User: The target is 5-carboxymethyl-2-oxo-hex-3-ene-1,7-dioate decarboxylase from Eubacteriales.

Target sequence: MKEESFEISMLIKEIYSDTMAVVSKSLKGSGLTNQQIMVIKLIAHNKKVNISQLCNEMSLAKGTVSGIVSRMEKAGYVKKIKDEHDNRNTYVTFSDKGIEFAKEFRKEINSSFDKVFENFTYDEIKEIKNSLIKLRDGIKETK

Starting antibody Fv, numbered sequentially along the heavy (HC) and light (LC) chains: VH: EVTLKESGPALVKPTQTLTLTCTFSGFSFSSSFAAVGWIRQPPGKALEWLANILSVGITDYNPSLKNRLTISKDTSKNQVVLTMTNMDPVDTATYYCARIEKGAIAVWGQGTMVTVSS VL: DIQMTQSPSSLSASVGDRVTITCLASEDINNELAWYQQKPGKAPKLLIYAASNLESGVPSRFSGSGSGTDYTLTISSLQPEDFATYYCQQGDFFPYTFGGGTKVEIK

Modelled complex:
Amino acid sequence: MKEESFEISMLIKEIYSDTMAVVSKSLKGSGLTNQQIMVIKLIAHNKKVNISQLCNEMSLAKGTVSGIVSRMEKAGYVKKIKDEHDNRNTYVTFSDKGIEFAKEFRKEINSSFDKVFENFTYDEIKEIKNSLIKLRDGIKETK
Amino acid sequence: EVTLKESGPALVKPTQTLTLTCTFSGFSFSSSFAAVGWIRQPPGKALEWLANILSVGITDYNPSLKNRLTISKDTSKNQVVLTMTNMDPVDTATYYCARIEKGAIAVWGQGTMVTVSS
Amino acid sequence: DIQMTQSPSSLSASVGDRVTITCLASEDINNELAWYQQKPGKAPKLLIYAASNLESGVPSRFSGSGSGTDYTLTISSLQPEDFATYYCQQGDFFPYTFGGGTKVEIK
């Protein structure tokens, strides 16, 4: 039990580190900074985000995040939307250029991972996916 | 190894349109998510960013020059083309093609000097 | 647009000296600051990106520091090949903008 649990934990850490290296290589080619990519990632995941969410997720001050967002808005990647019911909430969502960028960005990440798996059979990929789903669900149940 | 090389005329008359071509190697617009840009430097003066284009076709321009600049790509030839209209003697500069990474200019071409004169 | 003010515009130094060049941004640029070296007749060369990350193949005597609006390039022990003009550039977003340059000359 303890030896297998430790080995699995170390494998997760190694796999995470190695897959982040693949992603980092793909992202380097986009020309954008890590902070700009994080904003795009957070909007893509949540459909829209407010400034407070960005500050929390990025561990940055409000003035810093507001500056990043304003420059991205000026360049046409994002837009600010006010909440109709609460003017204190300003949300950030993609503009048309931002949507196009996010779609192409996702395609590039997927293509990079397709290369990782190109030497695997379809059945092997399905087994890996099913085992990871089982692990994820098991972790959720212990909470 | 990433390399970039600029080509185009050395001399342009005022009001003419400048067309510069960047030919690059060590990466491909067809097989990678990549950004190429143009930067210029007047003789003895500071650098000025002009435009970027991504392999997927998304462009960004220096707003002070936006009405004069067009950047495009030819993916099959690994080329990026910059067009700048209504050239003036103040546009005399060395023009660089470059690979853009992480908000910085990671690899520069050798540059091509463009003189705008009657 | 974000203005980059570089100082000094020139300096004289001897081999072995510690050299410090500063760059001030008109707005917080979130550590998205690059440093370039340019020798006469040559294209610039990237030294440092994201304020403090040393580009591959650049000697460790070069270092970058700073945050917010204030950034510094340091050469810990100046070598003969380091006599050049140095530029800062912000890459926080478009348009990218450059400092006016610092010429480092032999004393």

Every structure and binding outcome here comes from computation rather than experiment.

In round one, do HC Phe33 to Tyr and LC Asn30 to Ser give the target a stronger predicted partner?

Reply: No, a weaker one is predicted, so the starting design remains the incumbent. HC Phe33 rests against target Ser30, Phe101, Phe105 and Glu108, and LC Asn30 against target Thr64. The variant cannot be placed reliably, so its contacts offer no explanation.

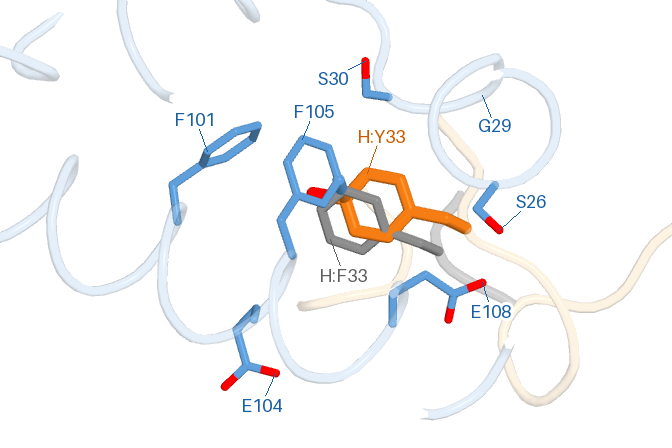
HC Phe33 to Tyr near target Phe101 and Phe105, with the old side chain gray, the new one orange and target residues blue. Only one of the repeated predictions is pictured each time, with dashes for its possible hydrogen bonds; the description keeps to bonds found in a majority of the models.

User: Is the variant with LC Asn30 to Leu and LC Phe93 to His a stronger predicted binder than the incumbent?

Reply: No, it is modelled as weaker. LC Phe93 contacts target Leu32, Gln36, Arg71, Met72, Ala75 and Tyr77, whereas histidine keeps only Arg71. HC Gly103 and LC Asp28 also lose hydrogen bonds. LC Leu30 reaches further, to target Gln35, Leu60 and Ile68, but apparently cannot offset those losses.

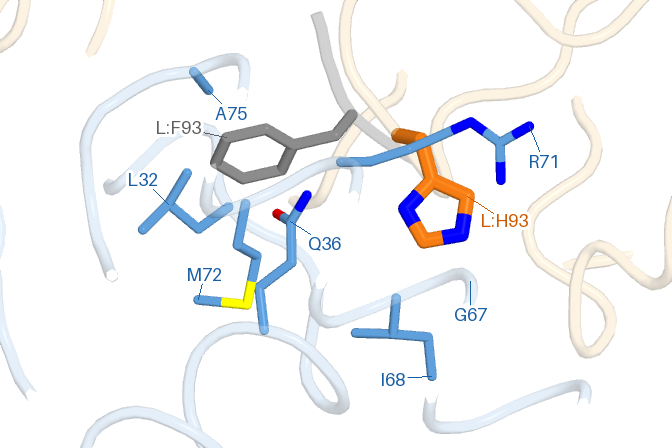
LC Phe93 to His near target Leu32, Arg71 and Met72.

User: Do HC Phe33 to Ile and HC Val56 to Phe reduce predicted affinity?

Reply: No, they raise predicted affinity, and both enter the incumbent. HC Ile33 gives up target Phe101 but keeps Ser30, Phe105 and Glu108 and adds Gly29. HC Phe56 retains valine's contact with target Glu104 and picks up Phe101. Aromatic packing may work better from this position, though neither mutation is tested alone.

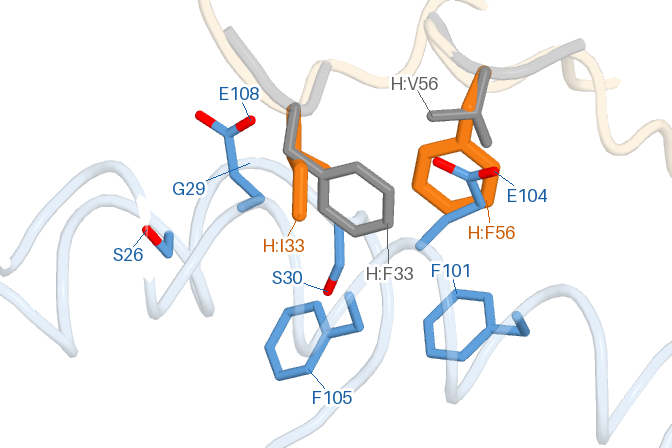
HC Phe33 to Ile and HC Val56 to Phe near target Phe101, Glu104 and Phe105.

User: Could you check whether HC Ser32 to Gly, HC Lys102 to Gln and LC Glu32 to Asp make a stronger predicted partner?

Reply: No, a roughly equivalent one is predicted, so the incumbent stays. HC position 32 still only grazes target Glu108, and the shorter LC Asp32 still meets target Thr33. HC Gln102 keeps the contact with target Lys28 and adds a hydrogen bond to Asn34, without evident net benefit.

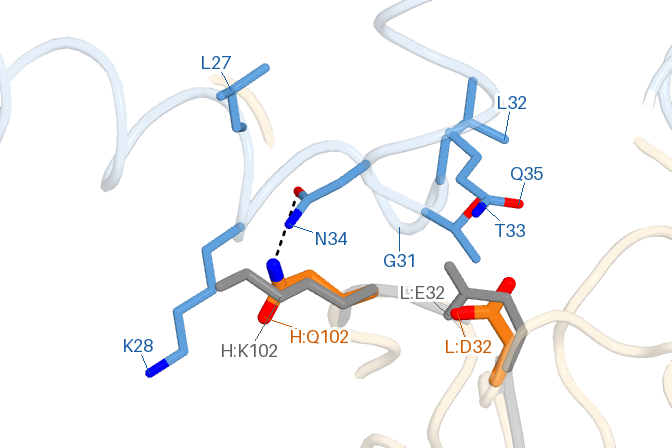
HC Lys102 to Gln and LC Glu32 to Asp near target Lys28, Thr33 and Asn34.

User: Is the variant with HC Glu101 to Tyr, LC Glu32 to Tyr and LC Phe93 to Asp expected to bind more strongly?

Reply: No, it is predicted to be far weaker, with no dependable bound structure. It replaces the acids that form a salt bridge with target Lys28 and lie against Thr33. Putting a charge where LC Phe93 meets hydrophobic target Leu32 and Met72 is plausibly costly too.

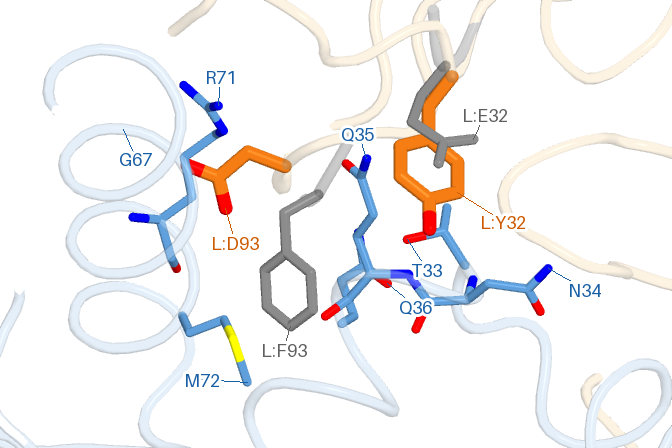
LC Phe93 to Asp and LC Glu32 to Tyr, overlaid on the earlier pose, near target Thr33, Gln36 and Met72.

User: Do HC Ser32 to Tyr, HC Phe56 to His and HC Gly103 to Met reduce computed affinity?

Reply: Yes, computed affinity drops sharply, and the binding position becomes uncertain. In the incumbent, HC Ser32 grazes target Glu108, HC Phe56 covers target Phe101 and Glu104, and HC Gly103 hydrogen-bonds to target Gly31, backbone to backbone. Adding a side chain to that glycine may obstruct the close approach.

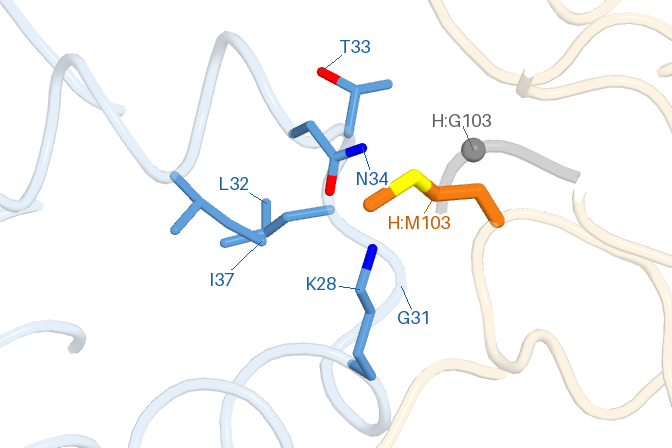
HC Gly103 to Met near target Gly31, Leu32 and Thr33.

User: Would HC Leu54 to Arg and LC Tyr96 to Leu give the target a stronger predicted partner?

Reply: No, a weaker one is predicted. HC Arg54 keeps leucine's contact with target Phe101 and hydrogen-bonds to Tyr77 and the Ser30 backbone. However, LC Leu96 loses tyrosine's hydrogen bond to the target Gly31 backbone, and LC Phe93 leaves target Tyr77. Those losses, or the cost of partly burying a charge, may outweigh the new bonds.

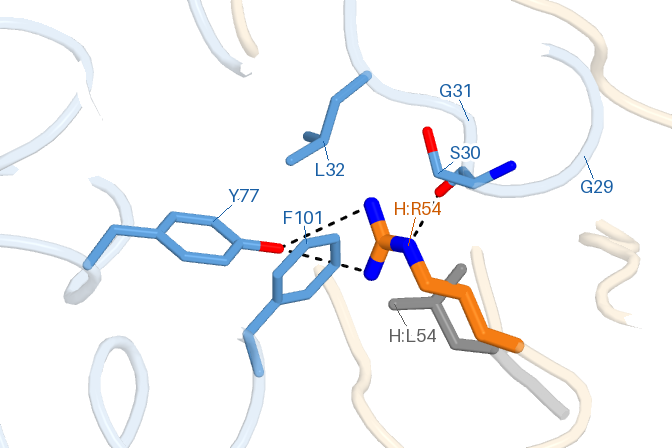
HC Leu54 to Arg near target Ser30, Tyr77 and Phe101.

User: Is the variant with HC Ser32 to Asn and HC Asp60 to Val a stronger modelled binder?

Reply: No, it is modelled as much weaker and has no reliable placement. HC Ser32 contributes little contact, but HC Asp60 hydrogen-bonds to target Tyr77 and forms a salt bridge with Lys97. Valine's side chain can do neither, making it the likelier cause.

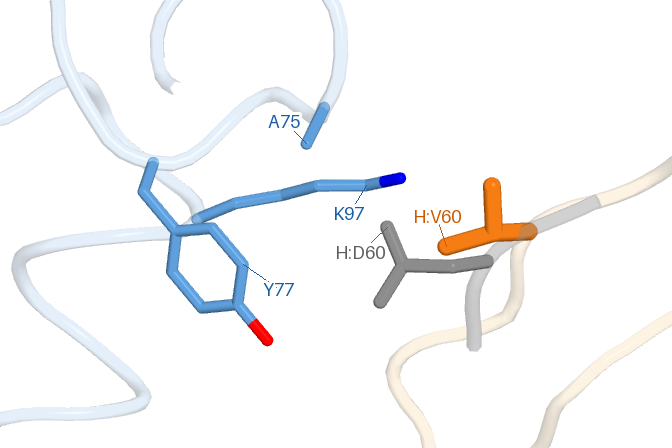
HC Asp60 to Val near target Ala75, Tyr77 and Lys97.

User: Do HC Asp60 to Glu and HC Gly103 to Tyr reduce expected affinity?

Reply: Yes, expected affinity falls greatly, and no convincing complex emerges. Glutamate keeps the charge but may be too long for the arrangement with target Tyr77 and Lys97. Tyrosine may disrupt the backbone bond to target Gly31. This round cannot separate the two.

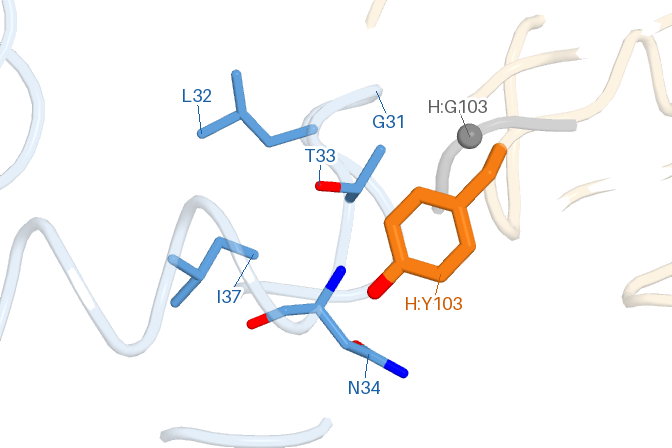
HC Gly103 to Tyr near target Gly31, Thr33 and Ile37.

User: Could you check whether HC Phe56 to Tyr, HC Ile58 to Met and HC Lys102 to Leu make a stronger predicted partner?

Reply: No, a far weaker one is predicted. Beforehand, HC Phe56 touches target Phe101 and Glu104, HC Ile58 touches target Lys97, Glu100 and Phe101, and HC Lys102 touches target Lys28. The variant's placement is too uncertain to explain the drop.

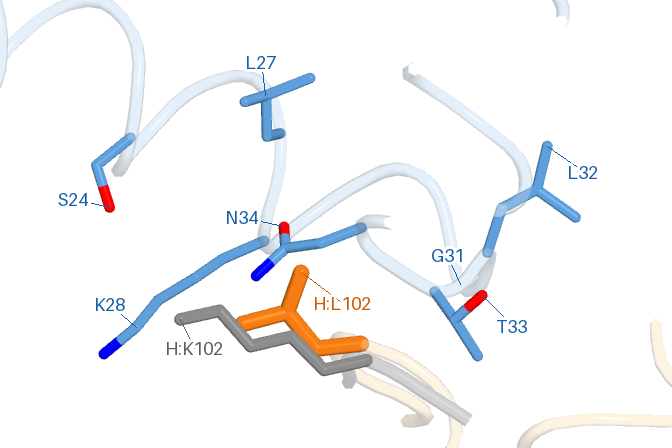
HC Lys102 to Leu near target Leu27, Lys28 and Asn34.

User: Is the variant with HC Ala34 to Asp and LC Asp92 to Gly a stronger computed binder?

Reply: No, it is computed to be weaker. HC Asp34 loses alanine's backbone hydrogen bond to target Gly29. LC Gly92 keeps a backbone bond to target Gln36 but loses the packing and salt bridge with Arg71. Either loss could matter, as could LC Phe93 slipping off target Gln36 and Met72.

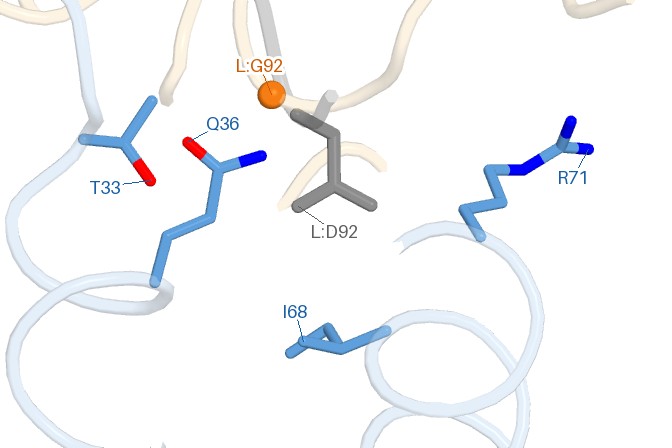
LC Asp92 to Gly near target Gln36 and Arg71.

User: Do LC Asn30 to Gly and LC Gly91 to Pro reduce predicted affinity?

Reply: No, predicted affinity rises, and both are carried forward. LC Gly30 gives up asparagine's packing on target Gln35 and Thr64 but still hydrogen-bonds to Gln35, using its backbone. Where LC Gly91 only skims the target, proline rests on Thr33 and makes a backbone bond to Gln36, as LC Asp92 loses its own. Proline may steady the loop, though its effect is not isolated.

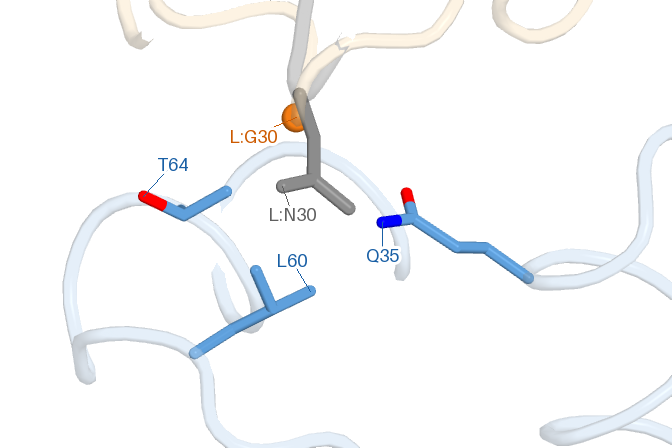
LC Asn30 to Gly near target Gln35, Leu60 and Thr64.

User: Would HC Ile100 to Pro, LC Phe94 to Tyr and LC Pro95 to Thr give the target a stronger predicted partner?

Reply: Yes, a stronger partner is predicted, and all three join the incumbent. LC Phe94 only brushes target Ala75 and Tyr77, whereas tyrosine nestles against Ser30, Leu32, Tyr77 and Phe101 and hydrogen-bonds to the Ser30 backbone. Its hydroxyl plausibly anchors the ring. HC Pro100 keeps the contact with target Gly31, and LC position 95 has no stable contact either way, but both mutations could help by reshaping their loops.

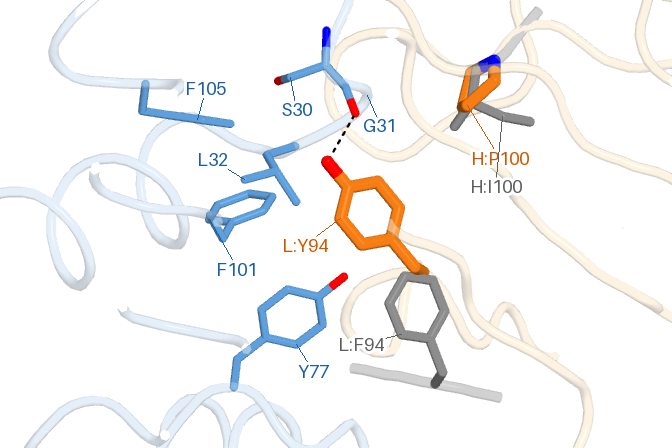
LC Phe94 to Tyr and HC Ile100 to Pro near target Ser30, Gly31 and Tyr77, with the earlier binder overlaid on the variant's pose.

User: Is the variant with HC Gly103 to Ile, LC Gly30 to Phe and LC Phe93 to Val a stronger predicted binder?

Reply: No, it is predicted to be far weaker. HC Ile103 loses the backbone bond to target Gly31, and the smaller LC Val93 no longer reaches target Leu32, Ile40 or Ala75. LC Phe30 trades a backbone bond to target Gln35 for packing on Gln35, Leu60 and Thr64, which apparently cannot compensate.

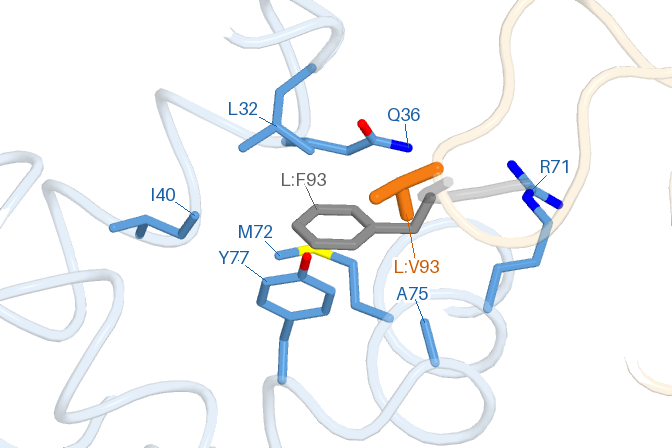
LC Phe93 to Val near target Leu32, Ile40 and Met72.

User: Do HC Pro100 to Leu, HC Glu101 to Pro and LC Phe93 to Asp reduce modelled affinity?

Reply: Yes, modelled affinity falls steeply. LC Asp93 touches only target Arg71, abandoning the largely hydrophobic patch that phenylalanine fills, which probably hurts. HC Pro101 loses glutamate's packing on target Lys28, and the backbone bond to target Gly31 shifts from HC Gly103 to HC Leu100, suggesting a rearranged loop.

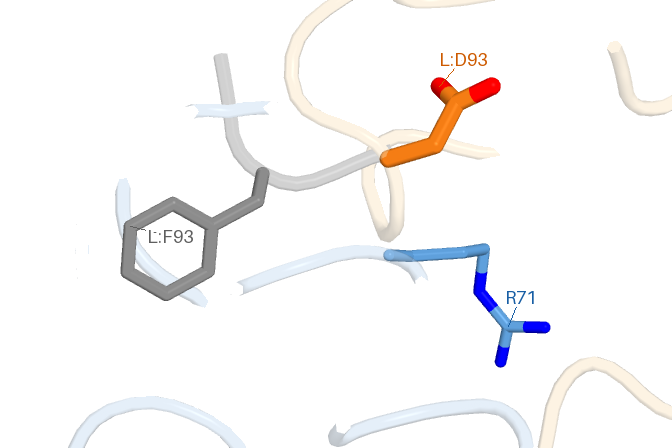
LC Phe93 to Asp near target Arg71, with the earlier binder overlaid on the variant's pose.

User: Could you check whether HC Lys102 to Gln and LC Pro91 to Ile make a stronger predicted partner?

Reply: No, the prediction is about equal, so the incumbent stays. HC position 102 makes only glancing contact with either side chain. LC Ile91 exchanges proline's backbone bond to target Gln36 for packing on Thr33, perhaps an even trade.

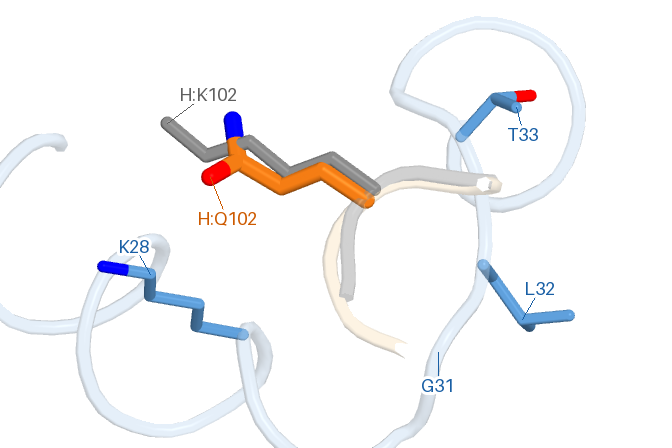
HC Lys102 to Gln near target Lys28, Gly31 and Thr33.

User: Which design comes out best, and what does this target want from a binder?

Reply: The best carries HC Phe33 to Ile, Val56 to Phe and Ile100 to Pro, with LC Asn30 to Gly, Gly91 to Pro, Phe94 to Tyr and Pro95 to Thr. It is predicted to bind far better than the start, with moderate confidence in the interface.

Its sequence: VH: EVTLKESGPALVKPTQTLTLTCTFSGFSFSSSIAAVGWIRQPPGKALEWLANILSFGITDYNPSLKNRLTISKDTSKNQVVLTMTNMDPVDTATYYCARPEKGAIAVWGQGTMVTVSS VL: DIQMTQSPSSLSASVGDRVTITCLASEDIGNELAWYQQKPGKAPKLLIYAASNLESGVPSRFSGSGSGTDYTLTISSLQPEDFATYYCQQPDFYTYTFGGGTKVEIK

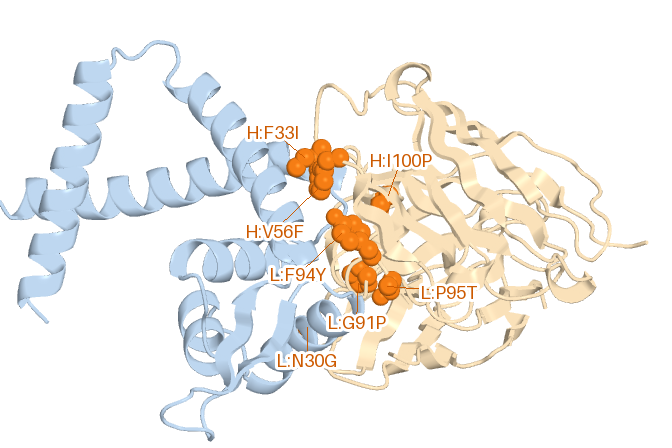
The whole final complex, with the target pale blue, the binder pale orange and side chains that differ from the start as orange spheres.

The predictions favor hydrophobic and aromatic packing on two neighbouring patches. LC Phe93 covers target Leu32, Ile40, Met72 and Tyr77, while HC Ile33, Leu54, Phe56 and Ile58 surround target Phe101 and Phe105. LC Tyr94 spans both patches and adds a hydrogen bond.

They also favor acids facing the target's basic residues, with HC Asp60 at target Lys97 and LC Glu27 and Asp92 at target Arg71. Compact residues supply backbone hydrogen bonds: HC Ala35 and Gly103 to target Gly29 and Gly31, and LC Gly30 and Pro91 to target Gln35 and Gln36.

The predictions argue against bulk at HC Gly103, smaller or polar replacements for LC Phe93, and giving up HC Asp60, LC Asp92 or LC Tyr96. Because every round combines mutations, these preferences for individual positions remain inferences.